# Designing a minibinder against an Oribacterium DUF4258 protein

The target is a DUF4258 domain-containing protein from Oribacterium, or possibly one domain of it: MDLTDIIGFSDSDRILISQHAKNRMFERSINLEDILSCLAECDIIAKYEDDKPFPSCLVLGKDKHGKAIHIVISKNEGYIYLITAYYPNDEIWKEGYRERR

The starting binder has 82 residues: GESEEERKARLRKEATDAALAFVRRMARAGKIKSPSELDDLAEQFLPDDFAKNGGNVQEYVNAISEDEPGYKKKLEAAYESA

Co-folded model of the target and the binder:
């Protein structure tokens, strides 16, 4: 499995978002531009290689306004599956948002 | 799979228990104020060992959604009991 292909990913037609993930994005005021901004220049900070049905990862990047954002995605056959997206909570994450407290 | 279903149930329980313990700690510390924060915390509370030990991150996230009414009530009760 090769998750490094998600760095710089720009093809919005190949990003699949479940209704659940769309609802969470709406609640958090996150839209597709924020996801694409994050993917354009991001770091993979955790890999979940045994995840099913496909391996997934936690990605740290910036939304369209430069705010740190986390997304959880998986990838299969050129498609990115958006599992969730959120702004990391300072009570959970250390400064820099790469490690949990 | 049959072992998949048992694994999913165990991971869902472990994730729920971890989320409830975290909510009690944060409520006692005065760090959370609303049910919407509880829901947000649930999605961010993914221990690395959970995933490394065969945990399924996608199932964790989906399990929150599938049991949302009961899950949110449990979080609210944990908050109020702290």
């Amino acid at each position: 499995m090769d998750l490094t292909d998600i760095i710089g990913f720009s093809d919005s037609d190949r990003i699949l978002i479940s209704q659940h993930a769309k609802n969470r994005m709406f609640e958090r005021s996150i839209n597709l531009e924020d996801i694409l901004s994050c993917l354009a220049e991001c770091d993979i900070i955790a890999k979940y290689e045994d995840d099913k049905p496909f391996p997934s990862c936690l990605v740290l990047g910036k939304d369209k306004h430069g705010k740190a954002i986390h997304i959880v995605i998986s990838k299969n056959e050129g498609y990115i599956y958006l599992i969730t997206a959120y702004y990391p909570n300072d009570e959970i994450w250390k400064e820099g948002y790469r490690e949990r407290r | 799979g049959e072992s998949e279903e048992e694994r999913k149930a165990r991971l869902r329980k472990e994730a729920t228990d971890a989320a409830l313990a975290f909510v009690r700690r944060m409520a006692r510390a005065g760090k959370i104020k609303s049910p919407s924060e509880l829901d947000d915390l649930a999605e961010q509370f993914l221990p690395d060992d959970f995933a490394k030990n065969g945990g399924n991150v996608q199932e964790y996230v989906n399990a929150i959604s599938e049991d949302e009414p009961g899950y949110k009530k449990k979080l609210e009760a944990a908050y109020e009991s702290a």

The site combines a helical patch of the target (His20, Arg24, Glu27, Arg28), strand residues such as Tyr48, Ile83, Thr84 and Tyr86, and loops around Asp51 and Ile92. The binder meets it mainly with its second and third helices. All structures and binding outcomes here are computer predictions, and none has been measured.

## Proline 47 to leucine

What does a leucine do at this spot in the binder's second helix?

The replacement is predicted to be very helpful and is carried forward. Pro47 only grazes the target's Arg100, whereas Leu47 rests against its Tyr86. Covering that ring with a nonpolar side chain probably outweighs the salt bridge lost between binder Glu43 and target Arg24.

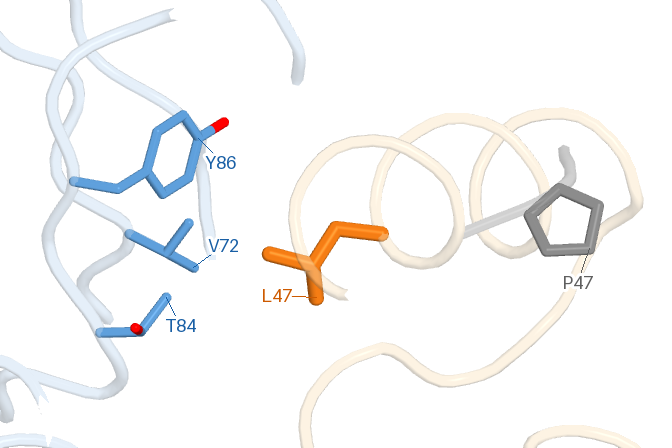
Proline 47 (old side chain, gray) to leucine (new, orange) with target Val72, Thr84 and Tyr86 (blue), the old binder laid onto the new pose. In every panel, a dashed line is a polar contact in that particular model; a bond that most other predictions lack is treated as absent in the text.

## Asparagine 56 to valine

How does valine fare in the loop before the binder's third helix?

It is predicted to be harmless but no improvement, so asparagine stays. Asn56 hydrogen-bonds to the backbone of target Lys52, while valine merely brushes target Asp51. That bond appears dispensable at this stage.

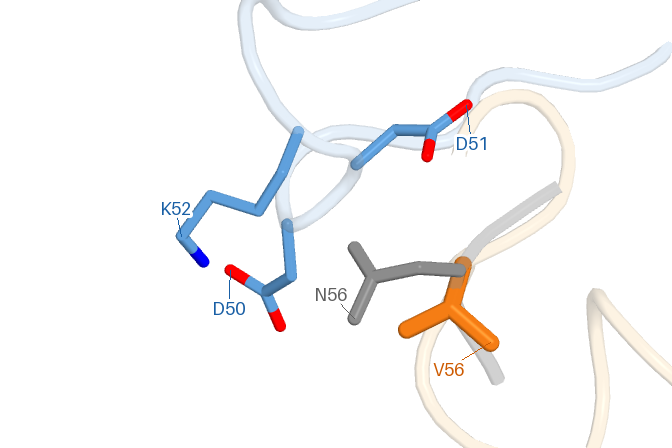
Asparagine 56 to valine, with target Asp50, Asp51 and Lys52.

## Aspartate 39 to glutamate, phenylalanine 45 to isoleucine

What follows from a longer acid and a smaller hydrophobe in the second helix?

The design comes out behind in the prediction and is dropped. Glu39 keeps the salt bridge to target Arg24 and adds one to Arg28, though it remains near the like-charged Glu27. Ile45 touches target Ile92, where Phe45 made a backbone hydrogen bond to Arg100. These contacts do not explain the setback, and neither replacement can be singled out.

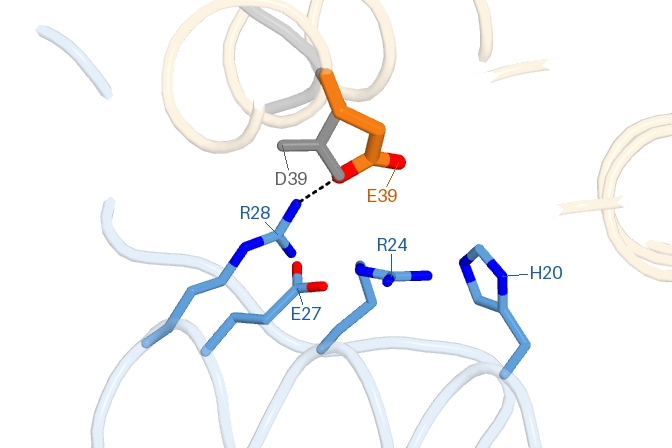
Aspartate 39 to glutamate, with target His20, Arg24, Glu27 and Arg28.

## Valine 57 to proline, lysine 72 to arginine

How do a proline in the third helix and an arginine in the fourth work together?

The pair is predicted to be advantageous, and both are kept. Pro57 gives up valine's backbone hydrogen bond to target Asp51 but lies against Val72 as well as Tyr48. Nearby, binder Asn56 gains a bond to the backbone of target Asp50. Proline may suit the start of this helix, while Arg72 repeats lysine's salt bridge to target Glu27. This design alone cannot divide the credit.

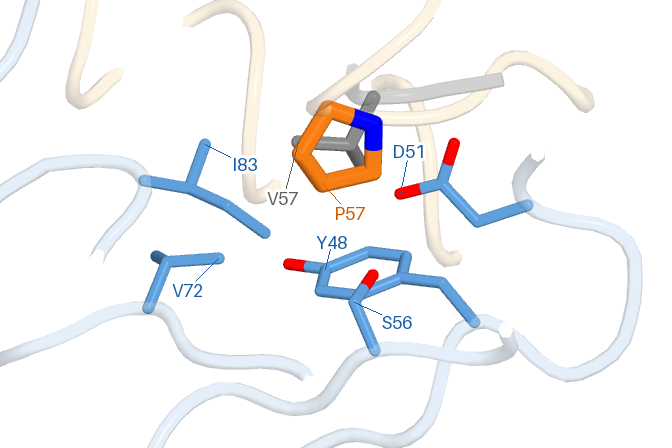
Valine 57 to proline, with target Tyr48, Asp51, Ser56, Val72 and Ile83.

## Glutamine 58 to histidine

What happens with a ring early in the third helix?

Histidine is predicted to be harmful, so glutamine remains. Gln58 already touches target Lys52 and Ile83. His58 adds packing on Asp51 and Pro53 and further hydrogen bonds, but neighboring binder Glu59 loses its backbone bond to Asp51. The ring may gain its contacts at the expense of the local fit.

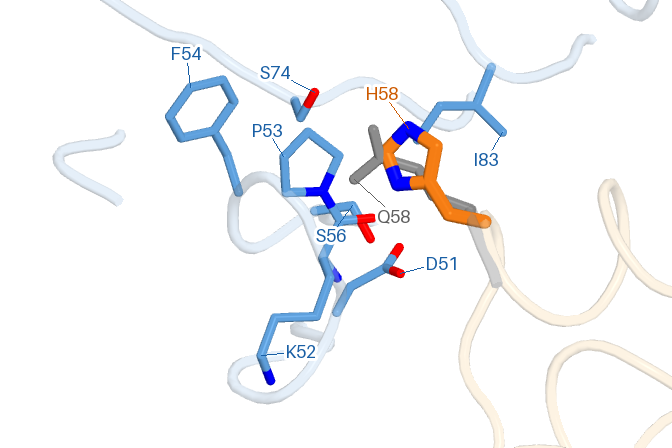
Glutamine 58 to histidine, with target Asp51, Lys52, Pro53, Phe54 and Ile83 among the residues drawn.

## Asparagine 56 to serine, proline 57 to lysine

How does the junction of loop and helix respond to this pair?

The design falls behind in the prediction and is set aside. Ser56 bonds to target Asp51 and Lys52 but loses asparagine's hold on Asp50. Lys57 keeps target Tyr48 but leaves Val72, and binder Leu47 parts from Tyr86. Reduced nonpolar packing is a plausible cause, though either replacement could be responsible.

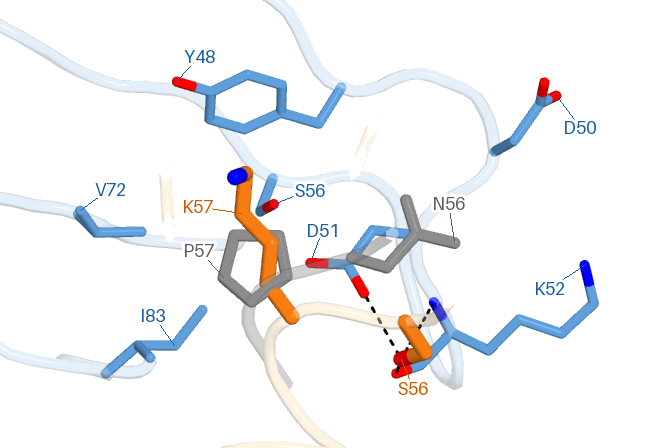
Asparagine 56 to serine and proline 57 to lysine, with target residues including Tyr48, Asp50, Asp51 and Val72.

## Isoleucine 64 to asparagine

What does a polar side chain do later in the third helix?

It is predicted to be severely damaging, and isoleucine is retained. Ile64 only skims target His20 and Arg24, and Asn64 makes no lasting contact. So small a loss hardly explains the result; isoleucine may also support the binder's own helix packing.

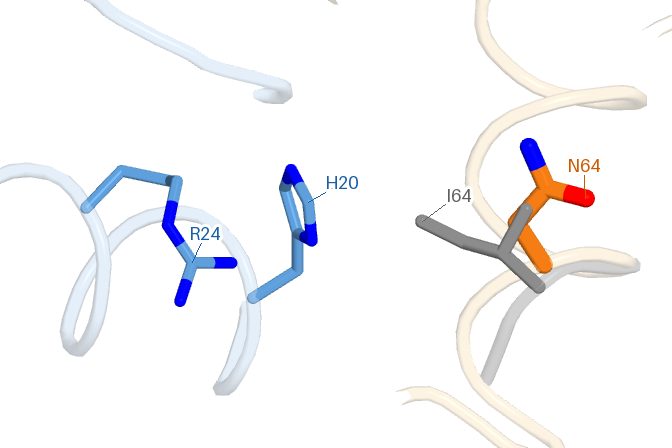
Isoleucine 64 to asparagine, with target His20 and Arg24.

## Arginine 12 to methionine

What comes of removing a charge from the first helix?

Methionine comes out ahead in the prediction and joins the best design so far. Neither side chain has a persistent contact with the target. Elsewhere, binder Pro57 gains packing on target Asp51, and binder Val61 on target Ile83. The benefit is presumably indirect, perhaps through how the binder's helices settle.

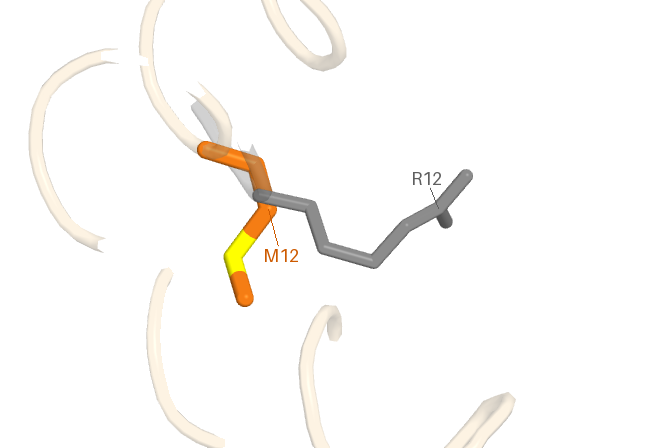
Arginine 12 to methionine, with no target residue close enough to draw.

## Proline 57 to phenylalanine

How does a large aromatic side chain fare at the start of the third helix?

Phenylalanine is predicted to be very harmful, so proline stays. Phe57 reaches target Ile83 and Thr84 but abandons Tyr48. Binder Phe50 also loses Tyr48, and binder Asn56 lets go of target Asp50. The bulky ring seems to unseat this corner of the interface.

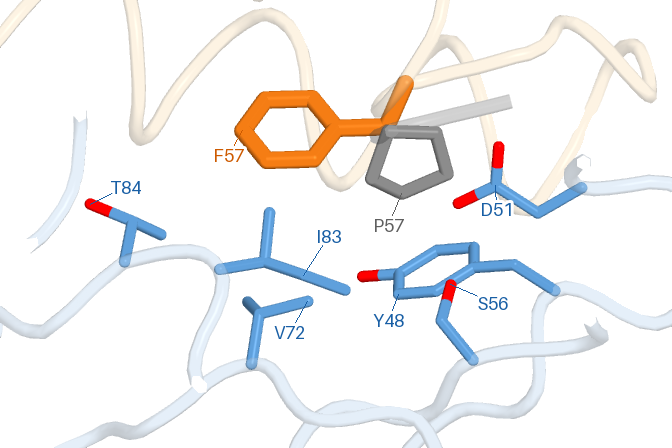
Proline 57 to phenylalanine, with target Tyr48, Asp51, Ser56, Val72, Ile83 and Thr84.

## Asparagine 56 to serine

What does serine do here on its own?

This design lands far behind in the prediction and is discarded. Asn56 bonds to the backbone of target Asp50 and Asp51, while the shorter serine engages only Asp51. Valine was tolerated before Pro57 arrived and the Asp50 bond formed, so asparagine's value may depend on its surroundings.

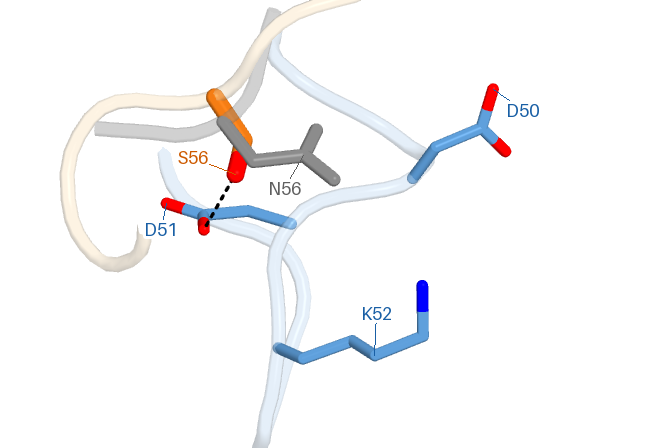
Asparagine 56 to serine, with target Asp50, Asp51 and Lys52.

## Leucine 41 to aspartate, glutamate 68 to proline

What follows from an acid in the second helix and a proline in the fourth?

The pair is predicted to be highly damaging and is not kept. No reliable bound arrangement emerges. In the best design so far, Leu41 nestles against target Asn89 and Ile92, and Glu68 forms a salt bridge with target Arg24. A charge beside Ile92 or the loss of that bridge could each be costly.

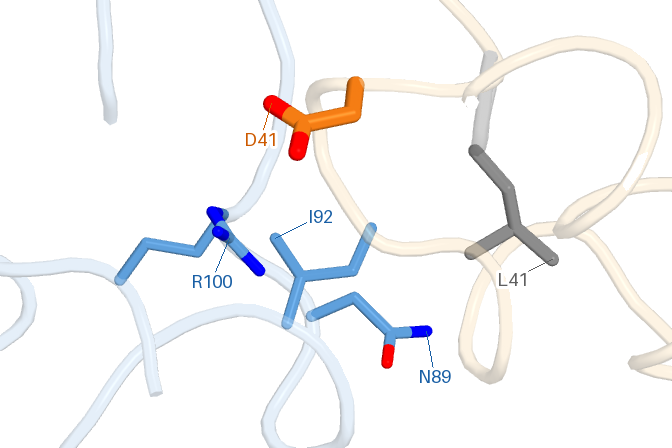
Leucine 41 to aspartate, laid onto the earlier design's pose, with target Asn89, Ile92 and Arg100.

## Isoleucine 64 to tyrosine

How does an aromatic ring compare with isoleucine here?

Tyrosine is predicted to be tolerated, with no clear gain, so isoleucine stays. Both lean on target His20. Given the result with asparagine, this position seems to need a sizable, largely nonpolar side chain more than one exact shape.

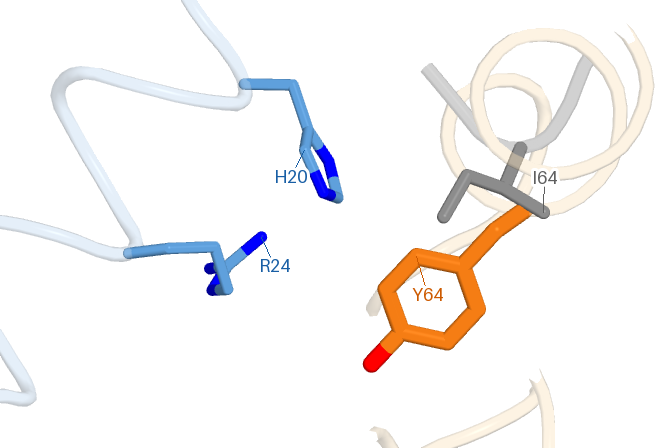
Isoleucine 64 to tyrosine, with target His20 and Arg24.

## Lysine 31 to valine

What does a short side chain do in the loop after the first helix?

Valine is predicted to be harmful and is left out. Lys31 lies along target Glu91, which valine scarcely reaches. Lysine's length, and possibly its positive charge, seems to suit that acidic neighbor.

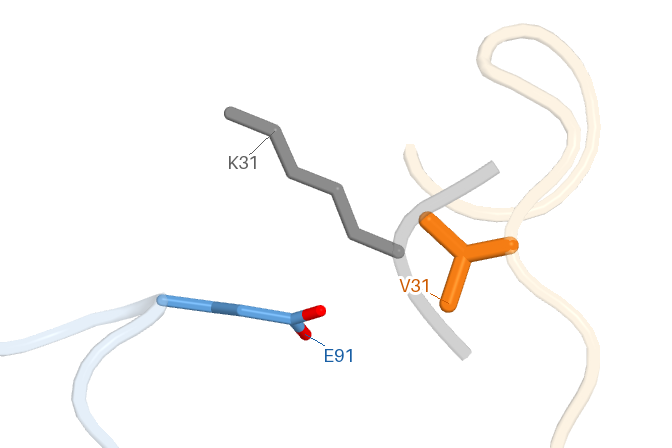
Lysine 31 to valine, with target Glu91.

## Arginine 72 to lysine

What happens when this fourth-helix position returns to its original residue?

The design comes out far behind in the prediction, so arginine remains. Both side chains form a salt bridge with target Glu27 and sit near the like-charged Arg24. With lysine, however, binder Leu47 loses target Tyr48, Val72 and Tyr86. Arginine matters in this setting, perhaps by steadying the whole pose, although its own contacts do not show how.

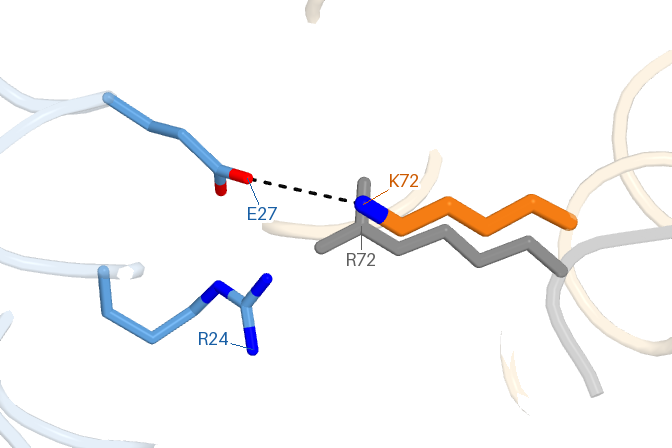
Arginine 72 to lysine, with target Arg24 and Glu27.

## Aspartate 40 to phenylalanine, leucine 47 to glutamate

What if an acidic and a nonpolar position in the second helix trade character?

The pair is predicted to be very damaging and is dropped. Phe40 touches target Glu27 and Arg28 but cannot form aspartate's salt bridge with Arg28. Glu47 only grazes target His20 and Tyr86, giving up leucine's packing, and the binder shifts. Both look poorly matched, but their effects cannot be separated.

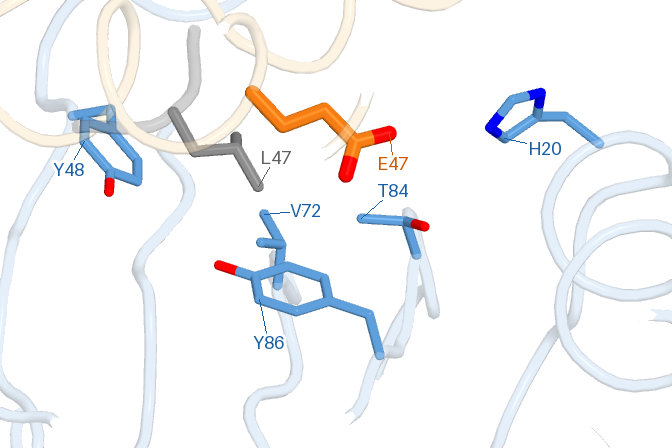
Leucine 47 to glutamate, with target His20, Tyr48, Val72, Thr84 and Tyr86.

## Glutamate 43 to arginine

What does a charge reversal do in the middle of the second helix?

Arginine is predicted to be severely harmful, so glutamate stays. The variant yields no trustworthy pose. Glu43 hydrogen-bonds to target His20 and Thr84 and pairs with Arg28, so a positive charge here probably turns attraction into repulsion.

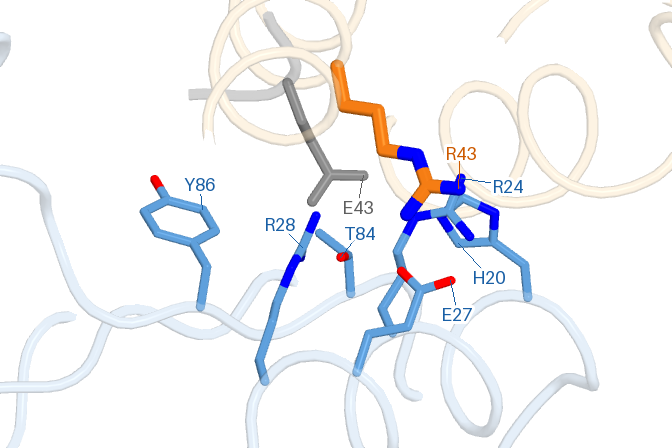
Glutamate 43 to arginine, laid onto the earlier design's pose, with target His20, Arg24, Glu27, Arg28, Thr84 and Tyr86.

## The resulting design

The best design overall carries Met12, Leu47, Pro57 and Arg72. It comes out far ahead of the start in the prediction, with a confidently modelled interface.

Its sequence is: GESEEERKARLMKEATDAALAFVRRMARAGKIKSPSELDDLAEQFLLDDFAKNGGNPQEYVNAISEDEPGYRKKLEAAYESA

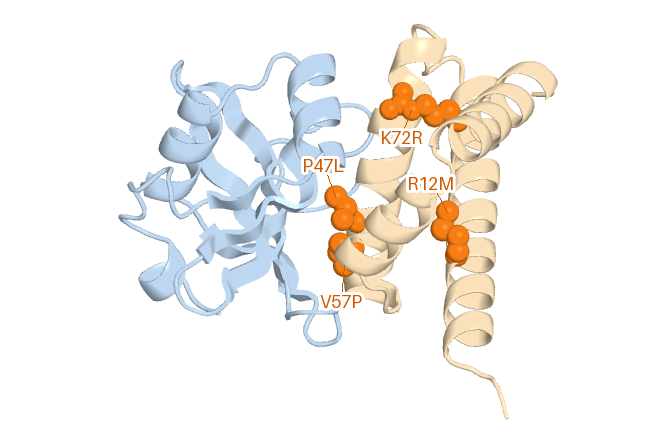
The whole complex, target pale blue and binder pale orange, with side chains that differ from the start as orange spheres.

## What this target wants

The predictions favor acids facing the target's Arg24 and Arg28. Binder Glu43 is the clearest case, accompanied by Asp39, Asp40 and Glu68. Opposite target Glu27 they favor arginine at binder position 72, and beside target Glu91, a long lysine at 31.

They also favor fitted nonpolar contacts: binder Leu47 on target Val72 and Tyr86, binder Pro57 by target Tyr48, and isoleucine or tyrosine at 64 on target His20. Binder Leu41 covers target Ile92, though it is never varied alone. Along the target's Asp50 loop, they favor binder Asn56 and Gln58. Binder Gln44 bonds to target Tyr87, Asn89 and Trp93 but is untested, and Met12 appears to help from a distance.

The predictions argue against a positive charge at binder position 43, a bulky ring at 57, histidine at 58, and small polar residues at 56 or 64. Extra contacts are no guarantee of better predicted binding, especially when neighboring residues lose theirs.